A proline set within a helix marks this site on the ribonuclease P protein component of a Rhodospirillaceae bacterium. The site combines helical surface with the target's N-terminal tail, and our binder is a 119-residue nanobody.

Target sequence: MPQTALISVLKKRSEFTAVSAVRKRFVTPGFIMQIAPRDPSLTPPIAYGLTTSKKMVSNLAVDRNRARRRLRALVQEYLPALGAPHTNYVFLARKEILSLPHATLRQDLEKAIQRLKL

Starting nanobody: QVQLVESGGGLVQAGGSLRLSCAASGSIFAPLAYGWYRQAPGKQRELVATIFDDGHTYYADSVKGRFTISRDNAKNTVYLQMNSLKPEDTAVYYCRHIFYESGGLIAYWGQGTQVTVSS

Structure prediction before any mutation:
Amino acid sequence: MPQTALISVLKKRSEFTAVSAVRKRFVTPGFIMQIAPRDPSLTPPIAYGLTTSKKMVSNLAVDRNRARRRLRALVQEYLPALGAPHTNYVFLARKEILSLPHATLRQDLEKAIQRLKL
Amino acid sequence: QVQLVESGGGLVQAGGSLRLSCAASGSIFAPLAYGWYRQAPGKQRELVATIFDDGHTYYADSVKGRFTISRDNAKNTVYLQMNSLKPEDTAVYYCRHIFYESGGLIAYWGQGTQVTVSS
């Protein structure tokens, strides 16, 4: 089989809104994972987006930046191998990501991937 | 380019065992993960098991306790030991390897090997 690029990053607000509109989500203490079908003609077959907000994380920008970094590291490490093809993912950071161990976040992501299907 | 070749598929009675192998050839660069997927007729391809470069493993719930993924780095080979096979395990099994290359993460897929489990 030929090689393919595997994963990309969602950037447009409309892409985030489209994922939210499918209403398929899994809530963990540190993040919420949302999924939606990705047009099968798109390359790469998997894409993800990250959201940090004052409401869900903190009024302090330093906290939101740290939450985003922790969420990005988690997603970049595991989603390429664990994500389903032809799927858009959006991860919403929650306040608890600032304090949860990485191993706990990994276990929560694995459970989310296992449980949430299109 | 990396080429992946699966072997070890076949016909087996329910309760039996098979061991799949996936040998990689070509230039290998900065591995992230190695894995097995399967696809039954009319169904979406699904992840079965992954082994990460640091040795951490992941299994789909449907195969936990029955299947074991392992690797032999000297042979650039990934294995899937499948025990206690069930008819619902019938599928084409594909290996997939993910490497870092210039331009990002790249996946390489094998051609697939058929596994058929009869009742």
């Amino acid at each position: 089989m030929p090689q393919t690029a595997l994963i990309s990053v969602l950037k447009k607000r409309s892409e985030f809104t489209a994922v939210s509109a499918v209403r398929k989500r899994f809530v963990t203490p540190g993040f919420i994972m949302q999924i939606a079908p990705r047009d099968p003609s798109l390359t790469p077959p998997i894409a993800y987006g990250l959201t940090t907000s004052k409401k869900m994380v903190s009024n302090l920008a330093v906290d939101r930046n740290r939450a985003r970094r922790r969420l990005r590291a988690l997603v970049q490490e595991y989603l390429p191998a664990l994500g389903a093809p032809h799927t858009n993912y959006v991860f919403l950071a929650r306040k608890e990501i600032l304090s949860l161990p990485h191993a706990t976040l990994r276990q929560d992501l694995e459970k989310a991937i296992q449980r949430l299907k299109l | 380019q990396v080429q992946l070749v699966e072997s070890g598929g076949g016909l087996v009675q329910a309760g039996g065992s098979l061991r799949l192998s996936c040998a990689a050839s070509g230039s290998i660069f900065a591995p992230l993960a190695y894995g097995w997927y399967r696809q039954a007729p009319g169904k979406q391809r699904e992840l079965v098991a992954t082994i990460f470069d640091d040795g951490h493993t992941y299994y789909a719930d449907s195969v936990k306790g029955r299947f074991t993924i392992s690797r032999d780095n000297a042979k650039n080979t990934v294995y899937l030991q499948m025990n206690s096979l069930k008819p619902e395990d019938t599928a084409v099994y594909y290996c997939r390897h993910i490497f870092y290359e210039s331009g990002g993460l790249i996946a390489y897929w094998g051609q697939g090997t058929q596994v058929t489990v009869s009742s």

All structures and binding changes here come from computation rather than experiment. Numbering runs sequentially along each chain, not by an antibody scheme. Each mutant is made from, and compared with, the working design, meaning the best nanobody so far.

Problem: What happens to binding in the Y58->L mutant?

Solution: It is predicted to fall sharply. In CDR2, Y58 lies against target L82 and E110 and hydrogen-bonds to Q114. With leucine, the nanobody finds no reliable placement, suggesting that the ring, its hydroxyl or both matter.

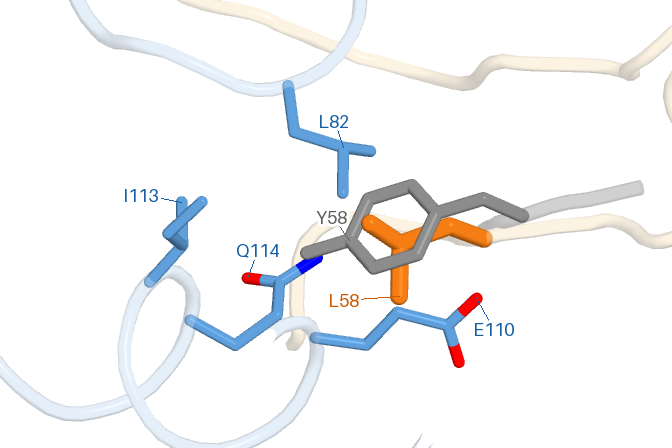
Y58->L, with the old side chain in gray, the new one in orange, and target L82, E110, I113 and Q114 in blue. Only one of the repeated predictions is pictured each time, with dashes for its possible hydrogen bonds; the discussion ignores those that don't recur across predictions.

Problem: Would H56->Q bind less well than the working design?

Solution: Yes, far less well, by prediction. This CDR2 histidine rests against target R106 and hydrogen-bonds to E110. Glutamine can also form hydrogen bonds but may miss the ring's flat fit against arginine, though the mutant complex is too uncertain to tell.

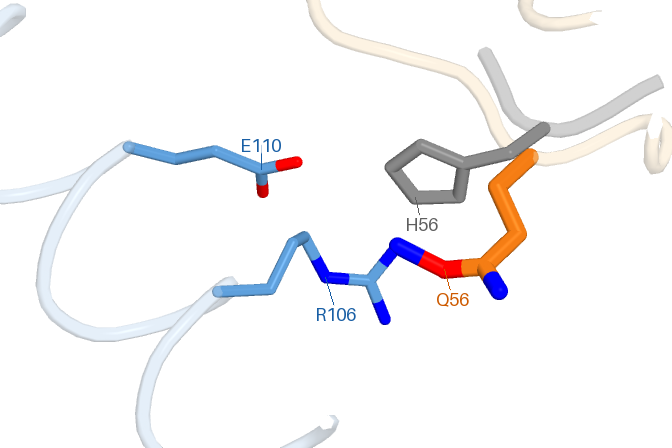
H56->Q beside target R106 and E110.

Problem: Could F52->W weaken the interaction?

Solution: Yes, a large loss is expected. F52 in CDR2 nestles among target Y78, A81 and L82. Tryptophan may be too bulky for this hydrophobic patch, and no convincing binding mode emerges.

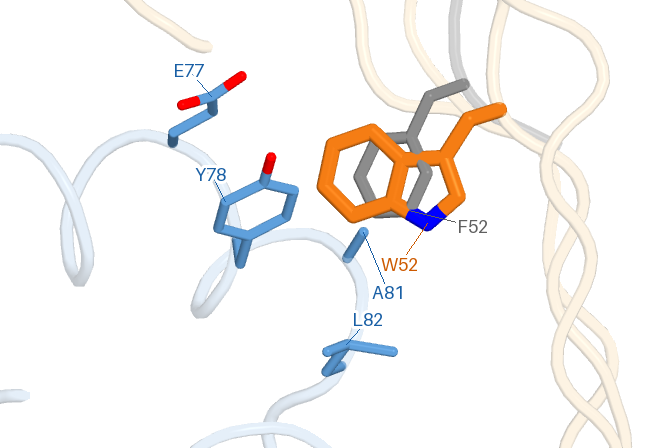
F52->W with target E77, Y78, A81 and L82.

Problem: Is R96->K affinity-enhancing, affinity-reducing or neutral?

Solution: Strongly affinity-reducing, as modelled. R96 in CDR3 only grazes target P80 and A81, and the lysine mutant cannot be placed reliably. Such light contacts do not explain the loss.

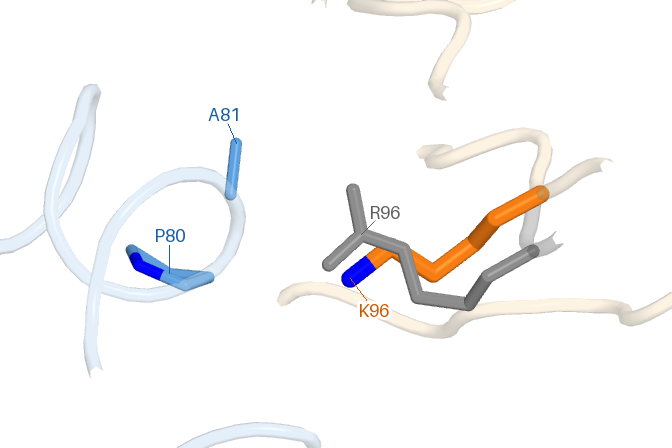
R96->K near target P80 and A81.

Problem: If we introduce Y58->F, does binding go down?

Solution: No, predicted binding goes up. Phenylalanine keeps the packing against target L82 and E110, although both this side chain and the binder's D61 backbone lose their hydrogen bonds to target Q114. Taken with the leucine result, this suggests that the aromatic ring is the useful part. F58 joins the working design.

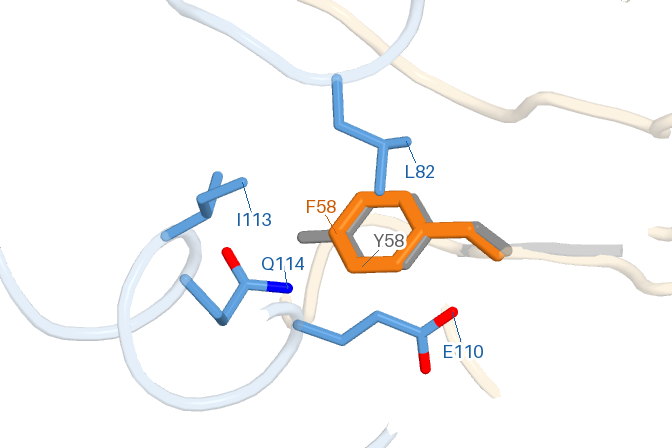
Y58->F with target L82, E110, I113 and Q114.

Problem: What does L105->H do to binding?

Solution: It is expected to stay about the same. L105 in CDR3 leans on target P80. Histidine keeps that contact, reaches target I7, hydrogen-bonds to the Q76 backbone and pairs its own backbone with that of L6. The extra contacts bring no clear benefit, so leucine stays.

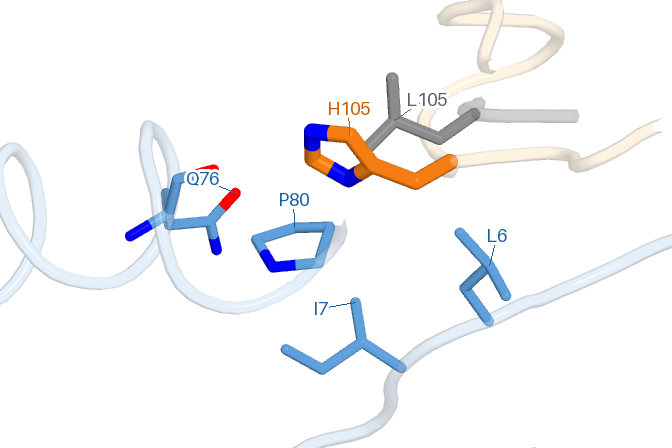
L105->H among target L6, I7, Q76 and P80.

Problem: Would the G104->D mutant bind less well?

Solution: Yes, its computed binding is weaker. Neither residue at this CDR3 position makes a consistent target contact, so the interface offers no explanation. The loop may need glycine's flexibility or tolerate a negative charge poorly.

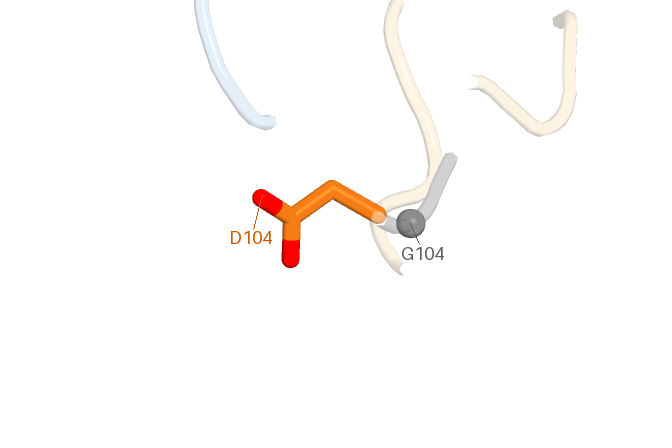
G104->D, with no target residue close enough to draw.

Problem: Could A107->L loosen the nanobody's hold?

Solution: Yes, a weaker hold is predicted. Both side chains at this CDR3 position touch target L6, but with leucine the binder's neighboring I106 loses contact with target Q3. The added bulk may nudge the tail out of place.

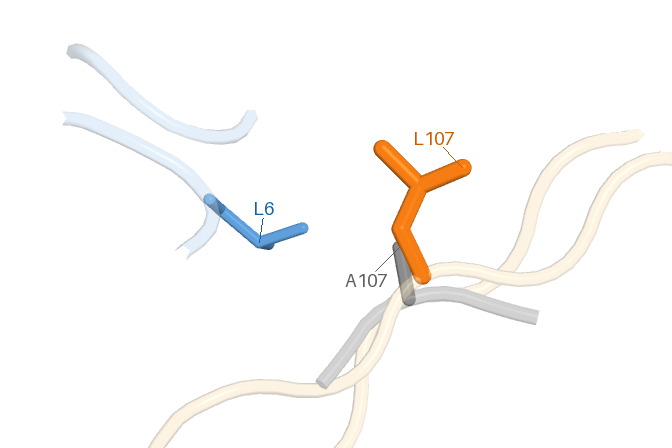
A107->L beside target L6.

Problem: Does I98->L count as enhancing, reducing or neutral for affinity?

Solution: Reducing, according to the prediction. I98 in CDR3 sits against target L6 and A81, and leucine keeps both while adding P80. Since the two side chains are the same size, isoleucine's branching may simply fit better.

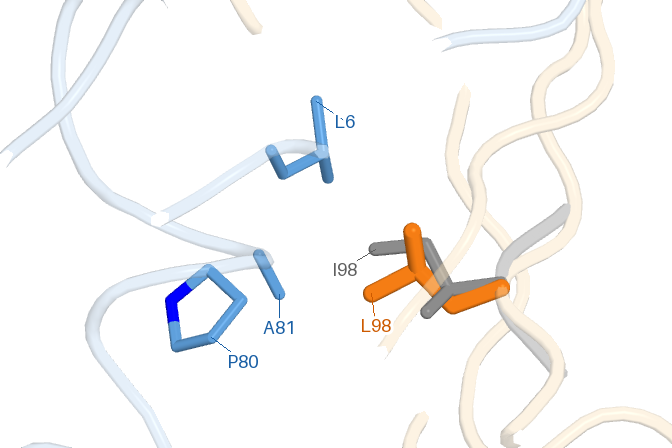
I98->L with target L6, P80 and A81.

Problem: If we introduce R96->K with F58 now in place, does binding drop?

Solution: Yes, modelled binding drops steeply. In this working design, R96 hydrogen-bonds to the backbone of target A81, whereas lysine bonds to that of P80. Binder H56 also loses a hydrogen bond to target R106, although a like-charge pairing between binder D54 and target E77 disappears too. Arginine's broad, flat tip may help set the nanobody's overall position.

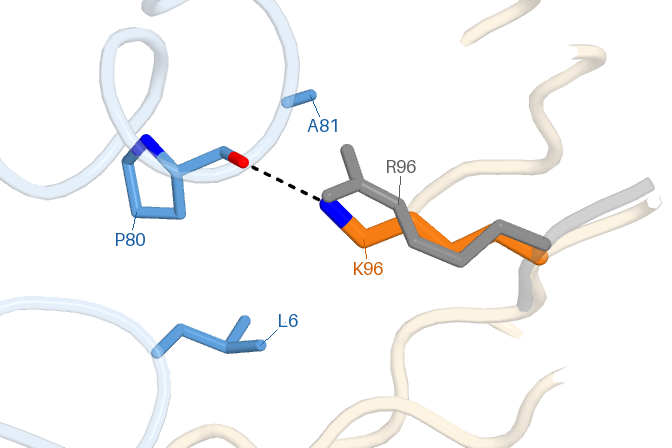
R96->K with target L6, P80 and A81.

Problem: What happens to binding with R96->E?

Solution: A large decline is predicted, with no dependable structure for the complex. Glutamate is shorter, reverses the charge and cannot donate a hydrogen bond to the backbone of target A81, any of which could contribute.

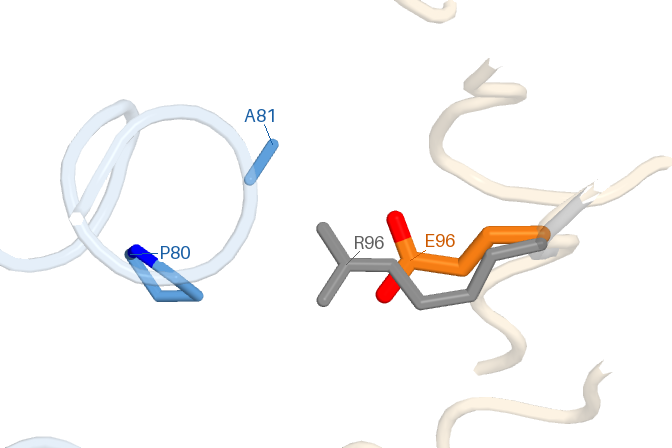
R96->E laid onto the earlier design's pose, near target P80 and A81.

Problem: Would L105->R bind less well than the working design?

Solution: Yes, it is expected to. Both residues contact target P80, so packing partners alone do not explain it. With histidine tolerated here, arginine's length or full positive charge may be the drawback.

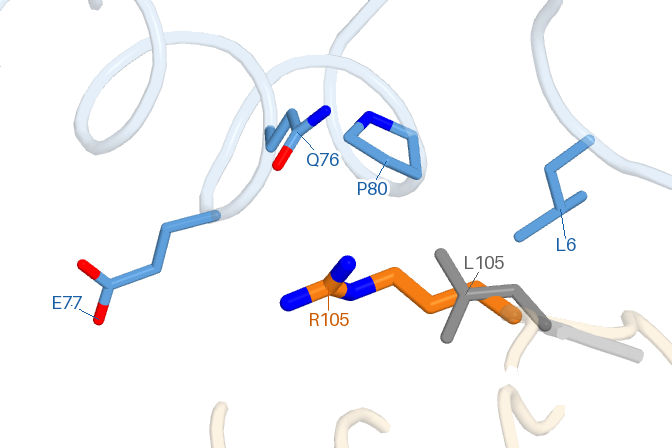
L105->R among target L6, Q76, E77 and P80.

Problem: Could A107->G weaken the interaction?

Solution: Yes, the computed interaction weakens. Alanine sits against target L6, while glycine merely brushes P2, Q3, T4 and L6. Removing the methyl group probably costs packing and loosens the backbone.

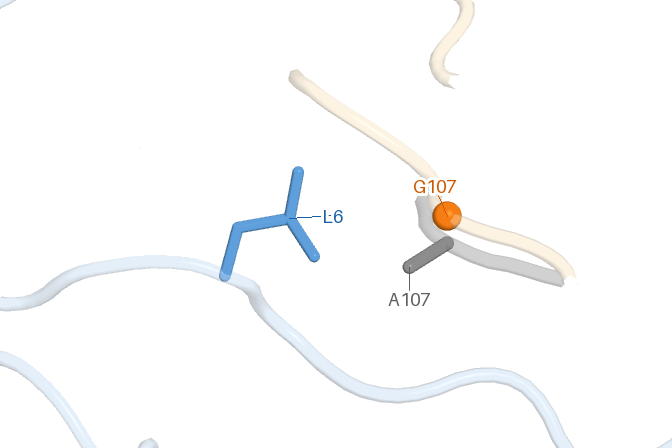
A107->G next to target L6.

Problem: Should we class A107->I as affinity-enhancing, affinity-reducing or neutral?

Solution: Affinity-reducing, by a wide predicted margin. Isoleucine retains the contact with target L6 and adds packing and a backbone hydrogen bond with Q3, while binder D61 regains its backbone bond to target Q114. These gains do not explain the decline, but the replacements at 107 together suggest a space suited to alanine.

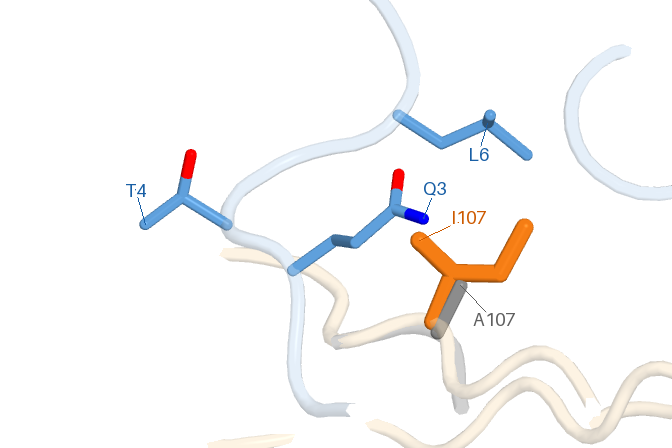
A107->I with target Q3, T4 and L6.

Problem: If we make I106->L, does binding go down?

Solution: No, it is predicted to hold steady. I106 in CDR3 touches target Q3. Leucine also reaches A5, and binder A107 gains a backbone hydrogen bond with target T4. With no clear improvement, the replacement is not kept.

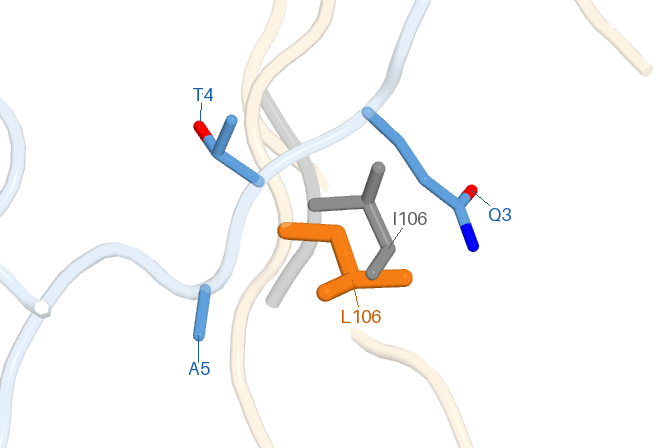
I106->L alongside target Q3, T4 and A5.

Problem: What happens to binding in the I106->V mutant?

Solution: It is predicted to rise. Valine rests on target T4 instead of Q3, and the binder's D61 backbone recovers its hydrogen bond to target Q114. The smaller side chain may let the tail settle more comfortably than isoleucine or leucine does. V106 joins the working design.

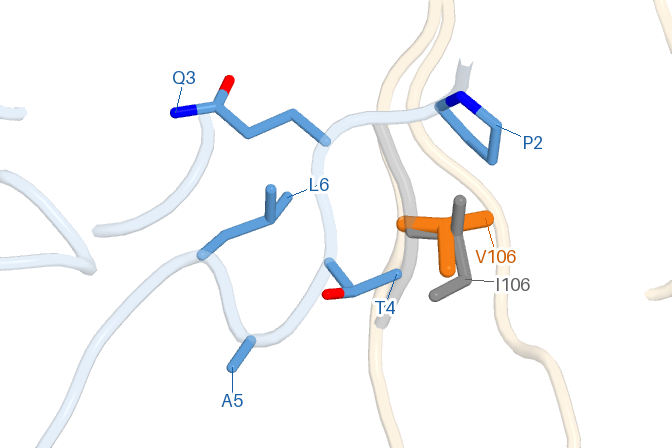
I106->V alongside target P2, Q3, T4, A5 and L6.

The best design overall is Y58->F/I106->V. Its predicted binding is far better than the starting nanobody's, though confidence in the modelled interface is only moderate.

Final nanobody: QVQLVESGGGLVQAGGSLRLSCAASGSIFAPLAYGWYRQAPGKQRELVATIFDDGHTFYADSVKGRFTISRDNAKNTVYLQMNSLKPEDTAVYYCRHIFYESGGLVAYWGQGTQVTVSS

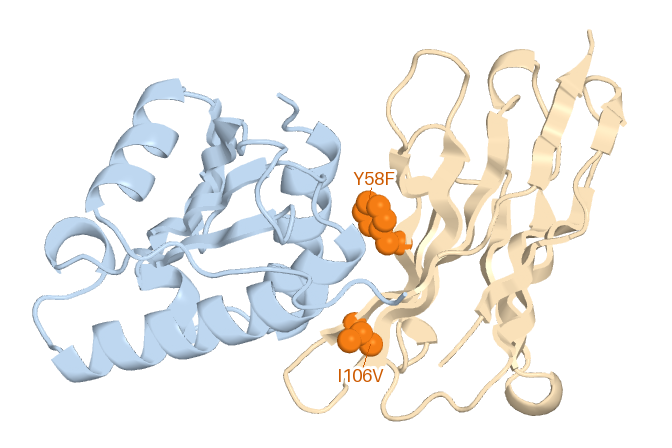
The whole final complex, with the target in pale blue, the binder in pale orange and the Y58->F/I106->V side chains as orange spheres.

So what does this target want? Against its helices, the predictions favor flat rings from CDR2: F52 on target Y78, A81 and L82, the polar H56 bonding to target R106 and E110, and F58 on target L82 and E110. In CDR3, they favor arginine at 96 to reach the target backbone around P80 and A81, with I98 and L105 providing hydrophobic contact between that helix and target L6. Histidine is tolerated at 105. Along the target's tail, the small nonpolar side chains of binder V106 and A107 fare best.

The predictions argue against removing the rings at binder positions 56 and 58, enlarging F52, or swapping R96 even for lysine. They also disfavor leucine at 98, aspartate at 104, arginine at 105, and either shrinking or enlarging A107. More contacts do not reliably mean better predicted binding here, and the fit of each side chain appears to matter more.